# Nanobody loops against a phytanoyl-CoA dioxygenase

The target is a phytanoyl-CoA dioxygenase from Bacillaceae, possibly one domain of the full protein. The site is a patch of loops that mixes aromatic, aliphatic and charged side chains, and the binder is a 126-residue nanobody. All structures and outcomes here are computed by a model, so they are plausible but untested.

Target sequence: MILQEAKKLTEATLNRDIPPNEIDDLTPPGMDDNGKTLLHRLPYFTKYSPQTKTIIESKNLLSLGRSLLNKQDAWFLEDTMHGSIFQTKTFNEGSKYKKIDWHIDFNDDHELSPVVSLGIYMDDSVIENGCLQVIPGSHNRPTTKYVPPSAPVEVKAGDMICHIGSIFHSSTTPIVSNGIRRTLYLYCCGGNYPGKGLPFSAEVKKYRIKKIFQS

Starting nanobody: QVQLQESGGGLVQAGGSLRLSCAASGSIYRYPKAGWYRQAPGKEREFVAGINFYGETDYADSVKGRFTISRDNAKNTVYLQMNSLKPEDTAVYYCAVSNGGGGGYGGRPDPRRAYWGQGTQVTVSS

Co-folded model of the target and the binder:
């Protein structure tokens, strides 16, 4: 179901049925293993897939995010960067999205913080195909301390990984030359932001017509 | 927000050396990537050197083997050692840090999401 919704949104995006400010501008189109054009990142996924939004609600994922953050009015962010994003990695020569270098999503002093990413995996994620790796404790690191080794986080299809927005993370370097790895990212925010208590930030846009994003 | 202050620029003869420093007002380890860009008059700002939190480095081809980037998290400082300087190295050098993002850039701060210093002039005479 979610995979079929991703195909529909891909076609809608290629047919220019999606507003330009709601399509990905970070990663150019790539290719699947059959040479067909592939969009690596489909943002606003729950806005454009009501069926996926219903599944997320039926599984109480917002309640999970709220519990993880200890924030009963937390909500899912929708933007082009963090979530709700359907992400597809491929590893053939036409791919534009095989690995992600070291980064954080937000520092803890950001207005959206505290934040947590919920990554739902549609395919196995293993060291060989560029799985998540983190630097343990990096959200709390003392300024003078030894940097610990990275830790890979392998999961099977159907598993979920949750990570704090300030943890240093990247992907391992893939060694495969074909295959596919699909993930749905939801990004839960608990900071002081107009529209807290609503489930999705696309609904918040109607609520905060005069607010402008502040870094 | 982090504030960055570069120092160590100046006038140097070709073949000489300079060491640039970038002092940060906050904990620089909170930014996975740090580095240096430069801009000569009439040219676009270009990448010079980068270092990530883990110590992996990246260099522009034009400076490989001559420049060395390093980071001291305890001092909240990033360094650029510039050896064998050439007149074409003349530019304003900018320190940058970023949250990262964008695959494939190693230690290179993403210029679209970087926090920048004010710059320090390096002038290499022939």
């Amino acid at each position: 179901m979610i995979l079929q919704e991703a195909k529909k949104l891909t076609e809608a995006t290629l047919n220019r049925d999606i507003p330009p400010n709601e399509i990905d501008d970070l990663t150019p189109p790539g290719m699947d293993d059959n040479g067909k054009t592939l969009l690596h990142r489909l943002p606003y996924f729950t806005k454009y897939s009501p069926q996926t939004k219903t599944i997320i609600e039926s599984k109480n994922l917002l309640s999970l995010g709220r519990s993880l953050l200890n924030k009963q009015d937390a909500w899912f962010l929708e933007d082009t960067m963090h979530g709700s994003i359907f992400q597809t990695k491929t590893f053939n020569e036409g791919s534009k999205y095989k690995k992600i270098d070291w980064h954080i999503d937000f520092n803890d002093d950001h207005e959206l913080s505290p934040v947590v990413s919920l990554g739902i995996y549609m395919d196995d994620s293993v060291i060989e195909n560029g799985c998540l790796q983190v630097i343990p404790g990096s959200h709390n690191r003392p300024t003078t301390k030894y940097v610990p080794p990275s830790a890979p986080v392998e999961v099977k299809a159907g598993d979920m990984i949750c990570h704090i927005g300030s943890i240093f993370h990247s992907s391992t370097t893939p060694i495969v030359s074909n295959g596919i790895r699909r993930t749905l990212y939801l990004y839960c925010c608990g900071g002081n932001y107009p529209g807290k208590g609503l489930p999705f930030s696309a609904e918040v846009k109607k609520y905060r017509i005069k607010k402008i994003f502040q870094s | 927000q982090v504030q960055l202050q570069e120092s160590g620029g100046g006038l140097v003869q070709a073949g000489g050396s300079l060491r640039l420093s970038c002092a940060a007002s906050g904990s620089i380890y909170r930014y996975p990537k740090a580095g240096w860009y430069r801009q000569a008059p009439g040219k676009e700002r270009e990448f010079v050197a980068g270092i990530n939190f883990y110590g992996e480095t990246d260099y522009a081809d034009s400076v490989k083997g001559r420049f060395t980037i390093s980071r001291d998290n305890a001092k909240n400082t990033v360094y650029l050692q510039m050896n064998s300087l050439k007149p074409e190295d003349t530019a304003v050098y900018y320190c940058a840090v970023s949250n990262g993002g964008g695959g494939g850039y190693g230690g290179r701060p993403d210029p679209r999401r970087a926090y920048w210093g004010q710059g320090t002039q390096v002038t290499v005479s022939s």

Numbering runs sequentially along each chain, with no antibody scheme. Each variant is made from, and compared with, the current lead, which at first is the starting nanobody.

## The binder's CDR loops

The first variant combines Y31Q and P32K in CDR1 with Y105H and R112F in CDR3. The model cannot place the starting nanobody reliably, so the old residues have no contacts to assign. The predicted effect is negative. The variant's placement is just as uncertain, and no single substitution can be blamed.

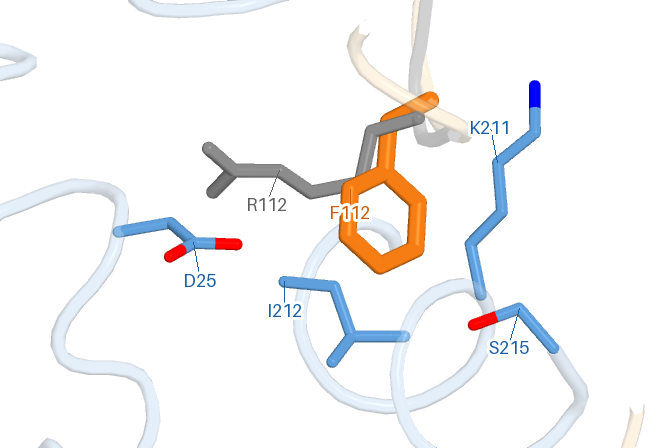
R112F near the target's D25, K211, I212 and S215, with the old binder overlaid on the new pose; old side chains are gray, new ones orange and target residues blue. In every panel, a dashed line is a polar contact in that particular model; some don't hold up in repeat predictions, and the text doesn't count them.

Y115V replaces an aromatic CDR3 residue, also without known partners, with a small branched one. This too has a negative predicted effect. No dependable binding mode emerges to suggest why.

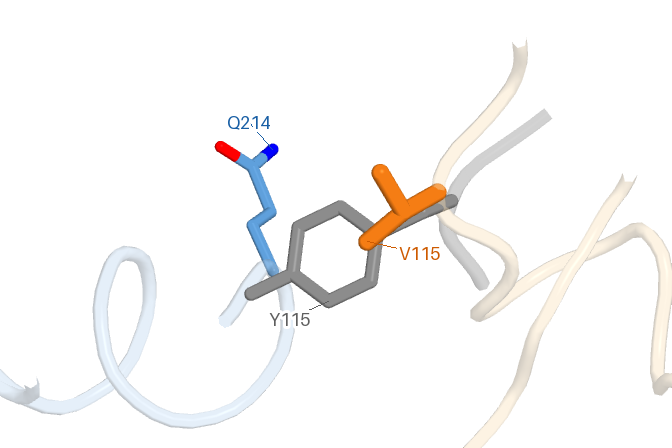
Y115V beside the target's Q214.

The next variant pairs Y54I in CDR2 with N99D, G103K and Y105F in CDR3, again at positions with no established contacts. The predicted effect is neutral, so the lead stays, although the model now settles on a pose. The binder's I54 rests against the target's W102, and its D99 lies against the target's I104, with a hydrogen bond between their backbones. The binder's F105 finds no lasting partner, while its K103 sits against the target's R41. Repulsion between those positive charges may offset the gains.

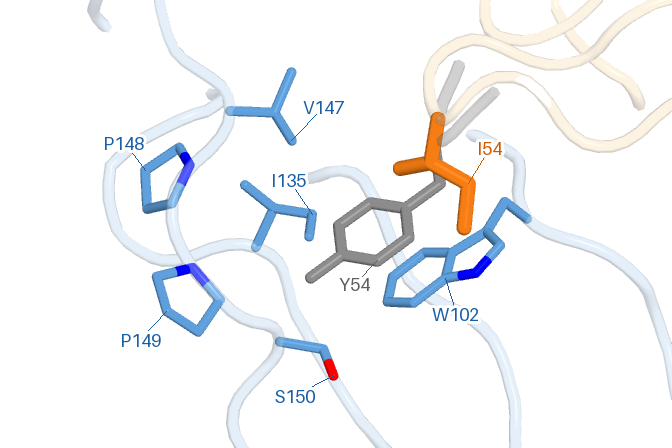
Y54I among the target's W102, I135, V147 and P148 to S150.

G103Q alone gives a side chain to a CDR3 glycine whose surroundings are still undefined. The predicted effect is positive, and this variant becomes the current lead. The nanobody now has a well-defined pose, with its Q103 against the target's Y97. Glutamine may help by offering an uncharged contact surface and restraining a very flexible, glycine-rich loop.

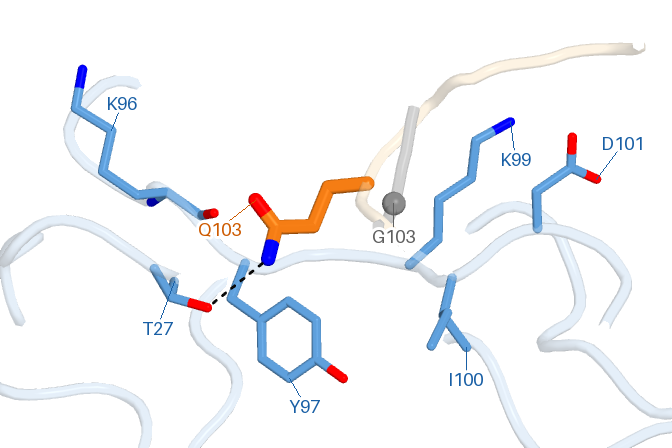
G103Q with the target's K96, Y97, K99, I100 and D101.

## Around the target's W102 and N107

R30P, Y54W, N99R and G101E arrive together. In the lead, the binder's R30 hydrogen-bonds to the target's N107. Its Y54 packs against the target's W102, I135 and V147 and hydrogen-bonds to the backbone of P148 and S150. The binder's N99 pairs backbones with the target's I104, and its G101 skims target residues I100 to H103.

The predicted effect is strongly negative, and the pose dissolves. Proline cannot make arginine's hydrogen bond, and the larger side chains may crowd the interface, but these causes cannot be separated.

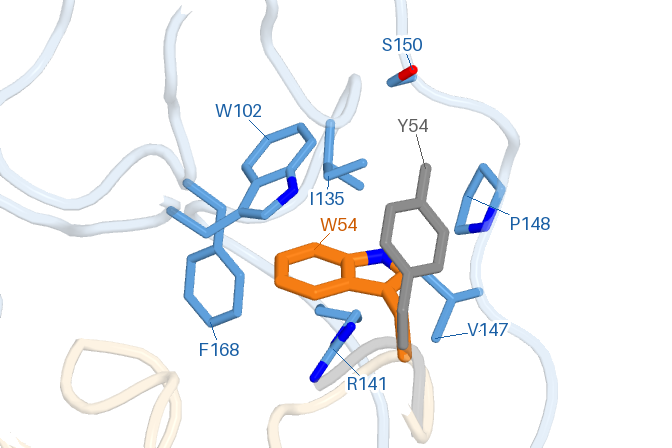
Y54W overlaid on the lead's pose, near the target's W102, I135, V147, P148 and S150.

Y31F removes the hydroxyl from a CDR1 tyrosine that only grazes the target's N107 and F168. The model predicts a negative effect. The phenylalanine still brushes N107, and the binder's framework residue N73 loses its packing against the target's T144. The hydroxyl may help position CDR1, though such faint contacts explain little.

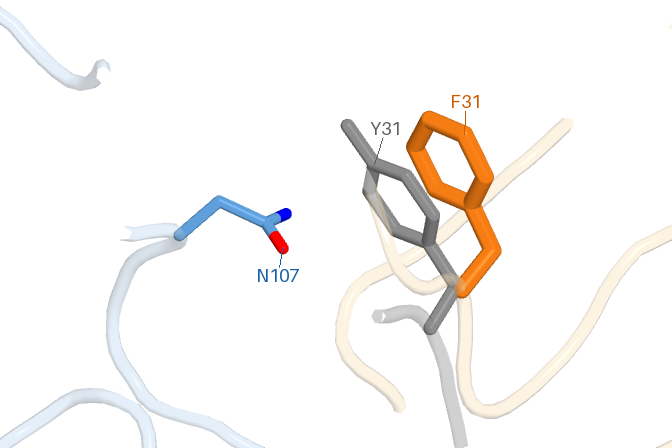
Y31F beside the target's N107.

Y105R puts a positive charge in place of a CDR3 tyrosine that lightly touches the target's D101. The predicted effect is negligible, and the lead is kept. Arginine stays just as loosely associated with D101 and forms no salt bridge, so a nearby opposite charge seems insufficient on its own. The contact between the binder's N73 and the target's T144 goes here too, which makes its loss a weak explanation for Y31F.

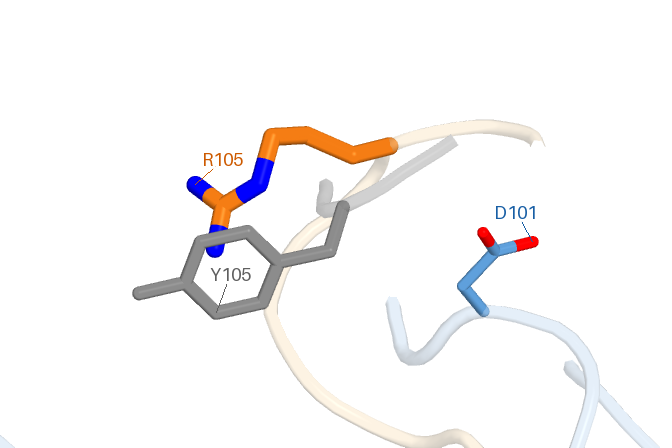
Y105R beside the target's D101.

Y54H shrinks the CDR2 ring that lies against the target's W102, I135 and V147 and hydrogen-bonds to the backbone of P148 and S150. Here the predicted effect is negative. Histidine makes only glancing contact with W102 and V147, and the hydrogen bonds disappear. Elsewhere, the binder's Y105 gains packing against the target's K99, while its N73 leaves the target's T144. Histidine is probably too short and polar to fill the hydrophobic patch and reach the backbone beyond.

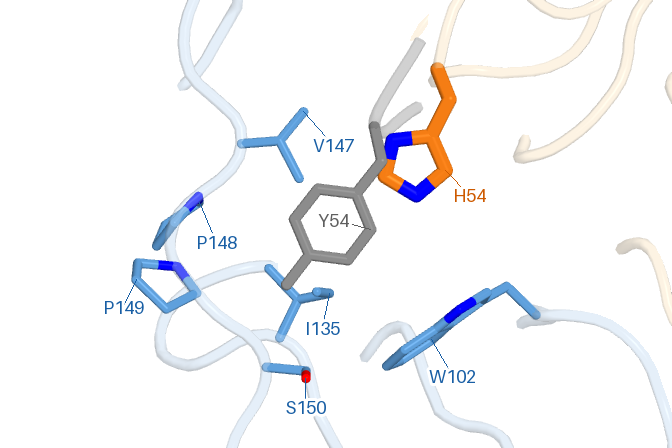
Y54H among the target's W102, I135, V147 and P148 to S150.

The following variant carries S27R, P32R, G101D and R112Y. The binder's S27 has no stable partner, but its P32 nestles against the target's H103, I104 and F168. Its G101 passes lightly along target residues I100 to H103, and its R112 grazes the target's L26.

The result is a large negative predicted effect, with no trustworthy pose left. A long, charged arginine may fit poorly in proline's compact niche, and the new aspartate could repel the target's own D101. Neither idea is tested alone.

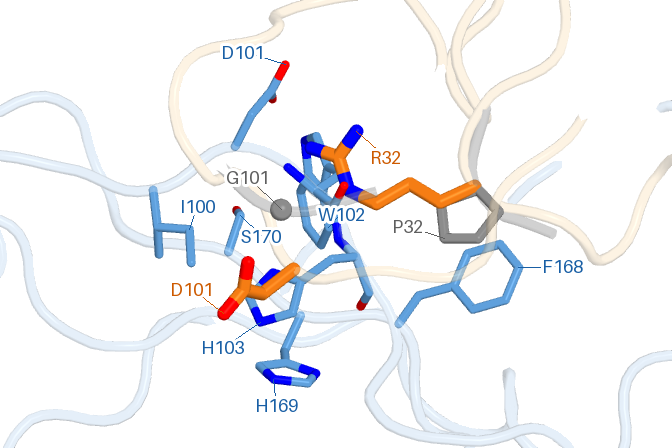
P32R and G101D overlaid on the lead's pose, near the target's I100 to H103 and F168 to S170.

R30W, Y31S and P32R rewrite part of CDR1, alongside N52S in CDR2. In the lead, these CDR1 residues supply the hydrogen bond to the target's N107 and the packing around its H103, I104 and F168, while the binder's N52 just reaches the target's W102. Again the predicted effect is strongly negative, and the model can no longer place the nanobody. P32R is shared with the previous variant, which makes it a suspect without establishing it as the cause.

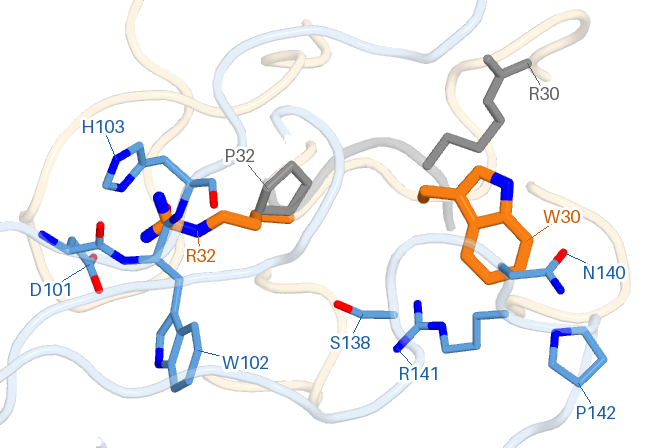
R30W and P32R overlaid on the lead's pose, near the target's D101 to H103, R141 and P142.

Y31S is now tried alone, removing the ring that brushes the target's N107 and F168. Its predicted effect is strongly negative, with the pose lost, so it could by itself account for the previous result. Serine keeps a hydroxyl without the ring, and phenylalanine kept the ring without the hydroxyl. Both seem to matter, the ring more, perhaps because it supports the shape of CDR1.

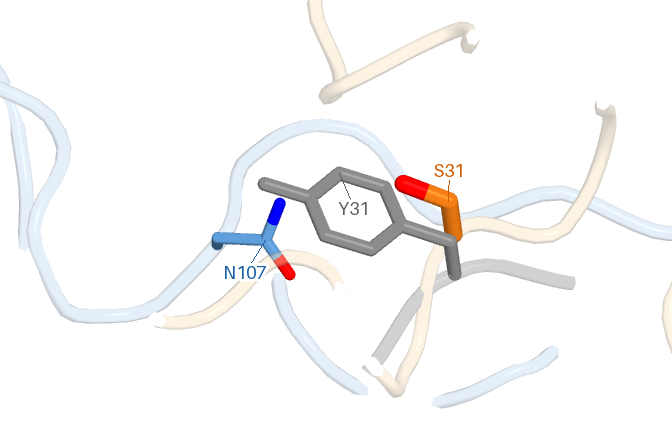
Y31S beside the target's N107.

## The target's D101 and the patch around V147

K33Y, F53I, S98G and Y115V span all three CDRs. The binder's K33 forms a salt bridge with the target's D101, and its F53 packs against the target's W102, I135, V147 and F168. Neither S98 nor Y115 of the binder holds a contact with the target.

The predicted effect is strongly positive, and all four substitutions pass into the new lead. The binder's Y33 gives up the salt bridge but lies against both D101 and W102 of the target. Its I53 meets the target's P142, V147 and F168, while its G98 and V115 stay out of contact.

Neighbouring residues also rearrange. The binder's Y31 takes over from P32 in packing against the target's I104. Its N99 gains packing against the target's H103 and now hydrogen-bonds to the I104 backbone through its side chain instead of its main chain. A ring at position 33 and a smaller residue at 53 may let the loops seat more closely, but the credit belongs to the group. Y115V was unfavorable alone in the starting nanobody, so its contribution is unclear.

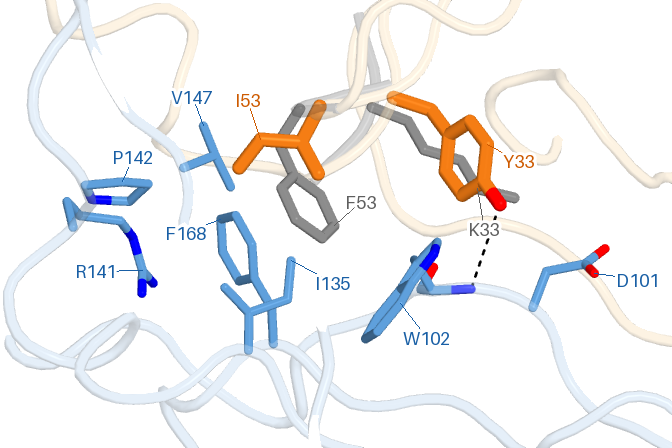
F53I and K33Y with the target's D101, W102, I135, P142, V147 and F168.

## CDR1 and CDR2 side chains

Y31F is tested in this new setting, where the tyrosine packs against the target's I104. The predicted effect is negative once more. Phenylalanine leaves I104 and only skims the target's N107 and F168. The binder's G102 gains a backbone hydrogen bond to the target's D101, but its Q1 loses one to the target's D109, and its Q103 no longer rests on the target's K98. Results in both leads suggest that the hydroxyl helps hold the ring in a useful position.

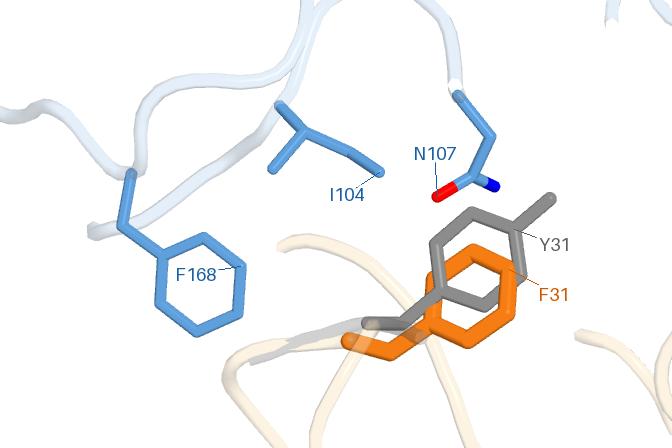
Y31F with the target's I104, N107 and F168.

R30G deletes a side chain that lies along the target's N107 and forms a salt bridge with its D109. The model gives this a negative effect. The glycine backbone hydrogen-bonds to the target's R141, and the binder's Q103 trades packing against the target's K98 for a hydrogen bond to the backbone of its K96. The binder's Q1 also loses its bond to D109. The new hydrogen bonds apparently cannot replace arginine's charge pairing and packing.

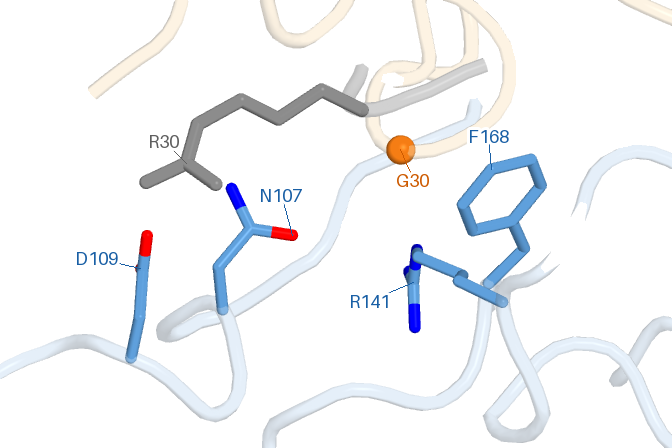
R30G with the target's N107, D109, R141 and F168.

Y54W, on its own, enlarges the ring that packs against the target's W102, I135 and V147 and bonds to the backbone of P148 and S150. The predicted effect is strongly negative. Tryptophan keeps the packing and the P148 hydrogen bond but loses the one to S150. Elsewhere, the binder's Y31 gains a hydrogen bond to the target's N107, and its Q103 leaves the target's K98. These modest changes do not fully explain so large a drop. Taken with Y54H, they suggest that tyrosine's size and hydroxyl placement suit this spot closely.

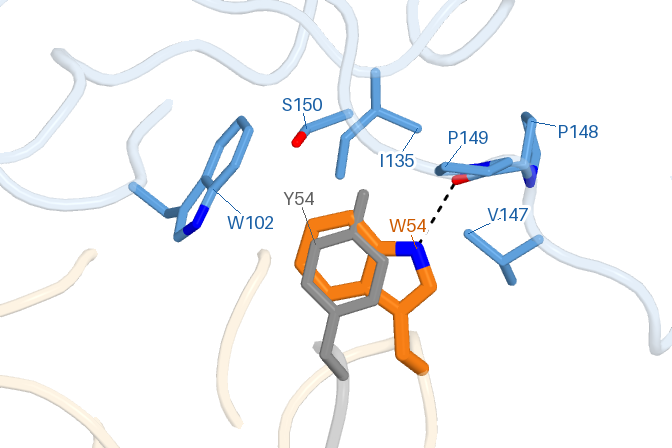
Y54W among the target's W102, I135, V147 and P148 to S150.

## What this target wants from a binder

The best design carries K33Y, F53I, S98G, G103Q and Y115V. It is predicted to be far better than the start and has a confidently modelled interface.

Final nanobody: QVQLQESGGGLVQAGGSLRLSCAASGSIYRYPYAGWYRQAPGKEREFVAGINIYGETDYADSVKGRFTISRDNAKNTVYLQMNSLKPEDTAVYYCAVGNGGGQGYGGRPDPRRAVWGQGTQVTVSS

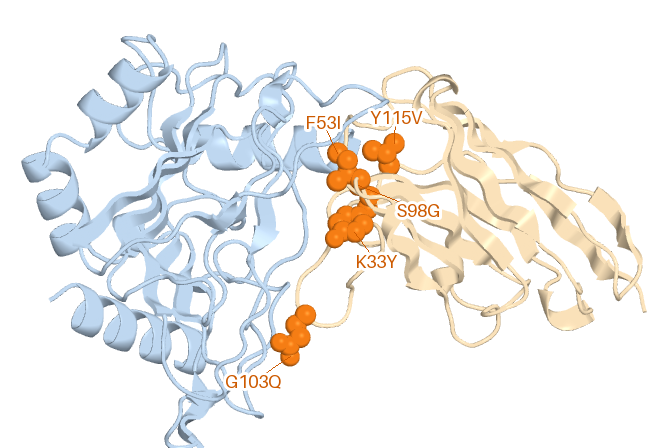
The final complex, with the target in pale blue, the binder in pale orange and side chains that differ from the start as orange spheres.

The predictions favor a binder that covers the target's W102 and the nearby hydrophobic residues while hydrogen-bonding to exposed backbone. Tyrosine at binder position 54 does both. In CDR1, they favor arginine at 30 for the target's D109 and tyrosine at 31 for its I104. The binder's compact P32, aromatic Y33 and aliphatic I53 complete the packing, though their support comes only from combined substitutions.

In CDR3, glutamine is favored over glycine at 103. The binder's N99 hydrogen-bonds to the target's I104 backbone, and its G100 and G101 pair backbones with the target's W102 and D101, which argues for leaving this stretch slim. Position 105 tolerates arginine without gain.

The predictions disfavor removing the ring or hydroxyl at binder position 31, stripping the side chain from 30, and putting histidine or tryptophan at 54. Charged replacements at 32 and 101 also look risky, although they appear only alongside other changes.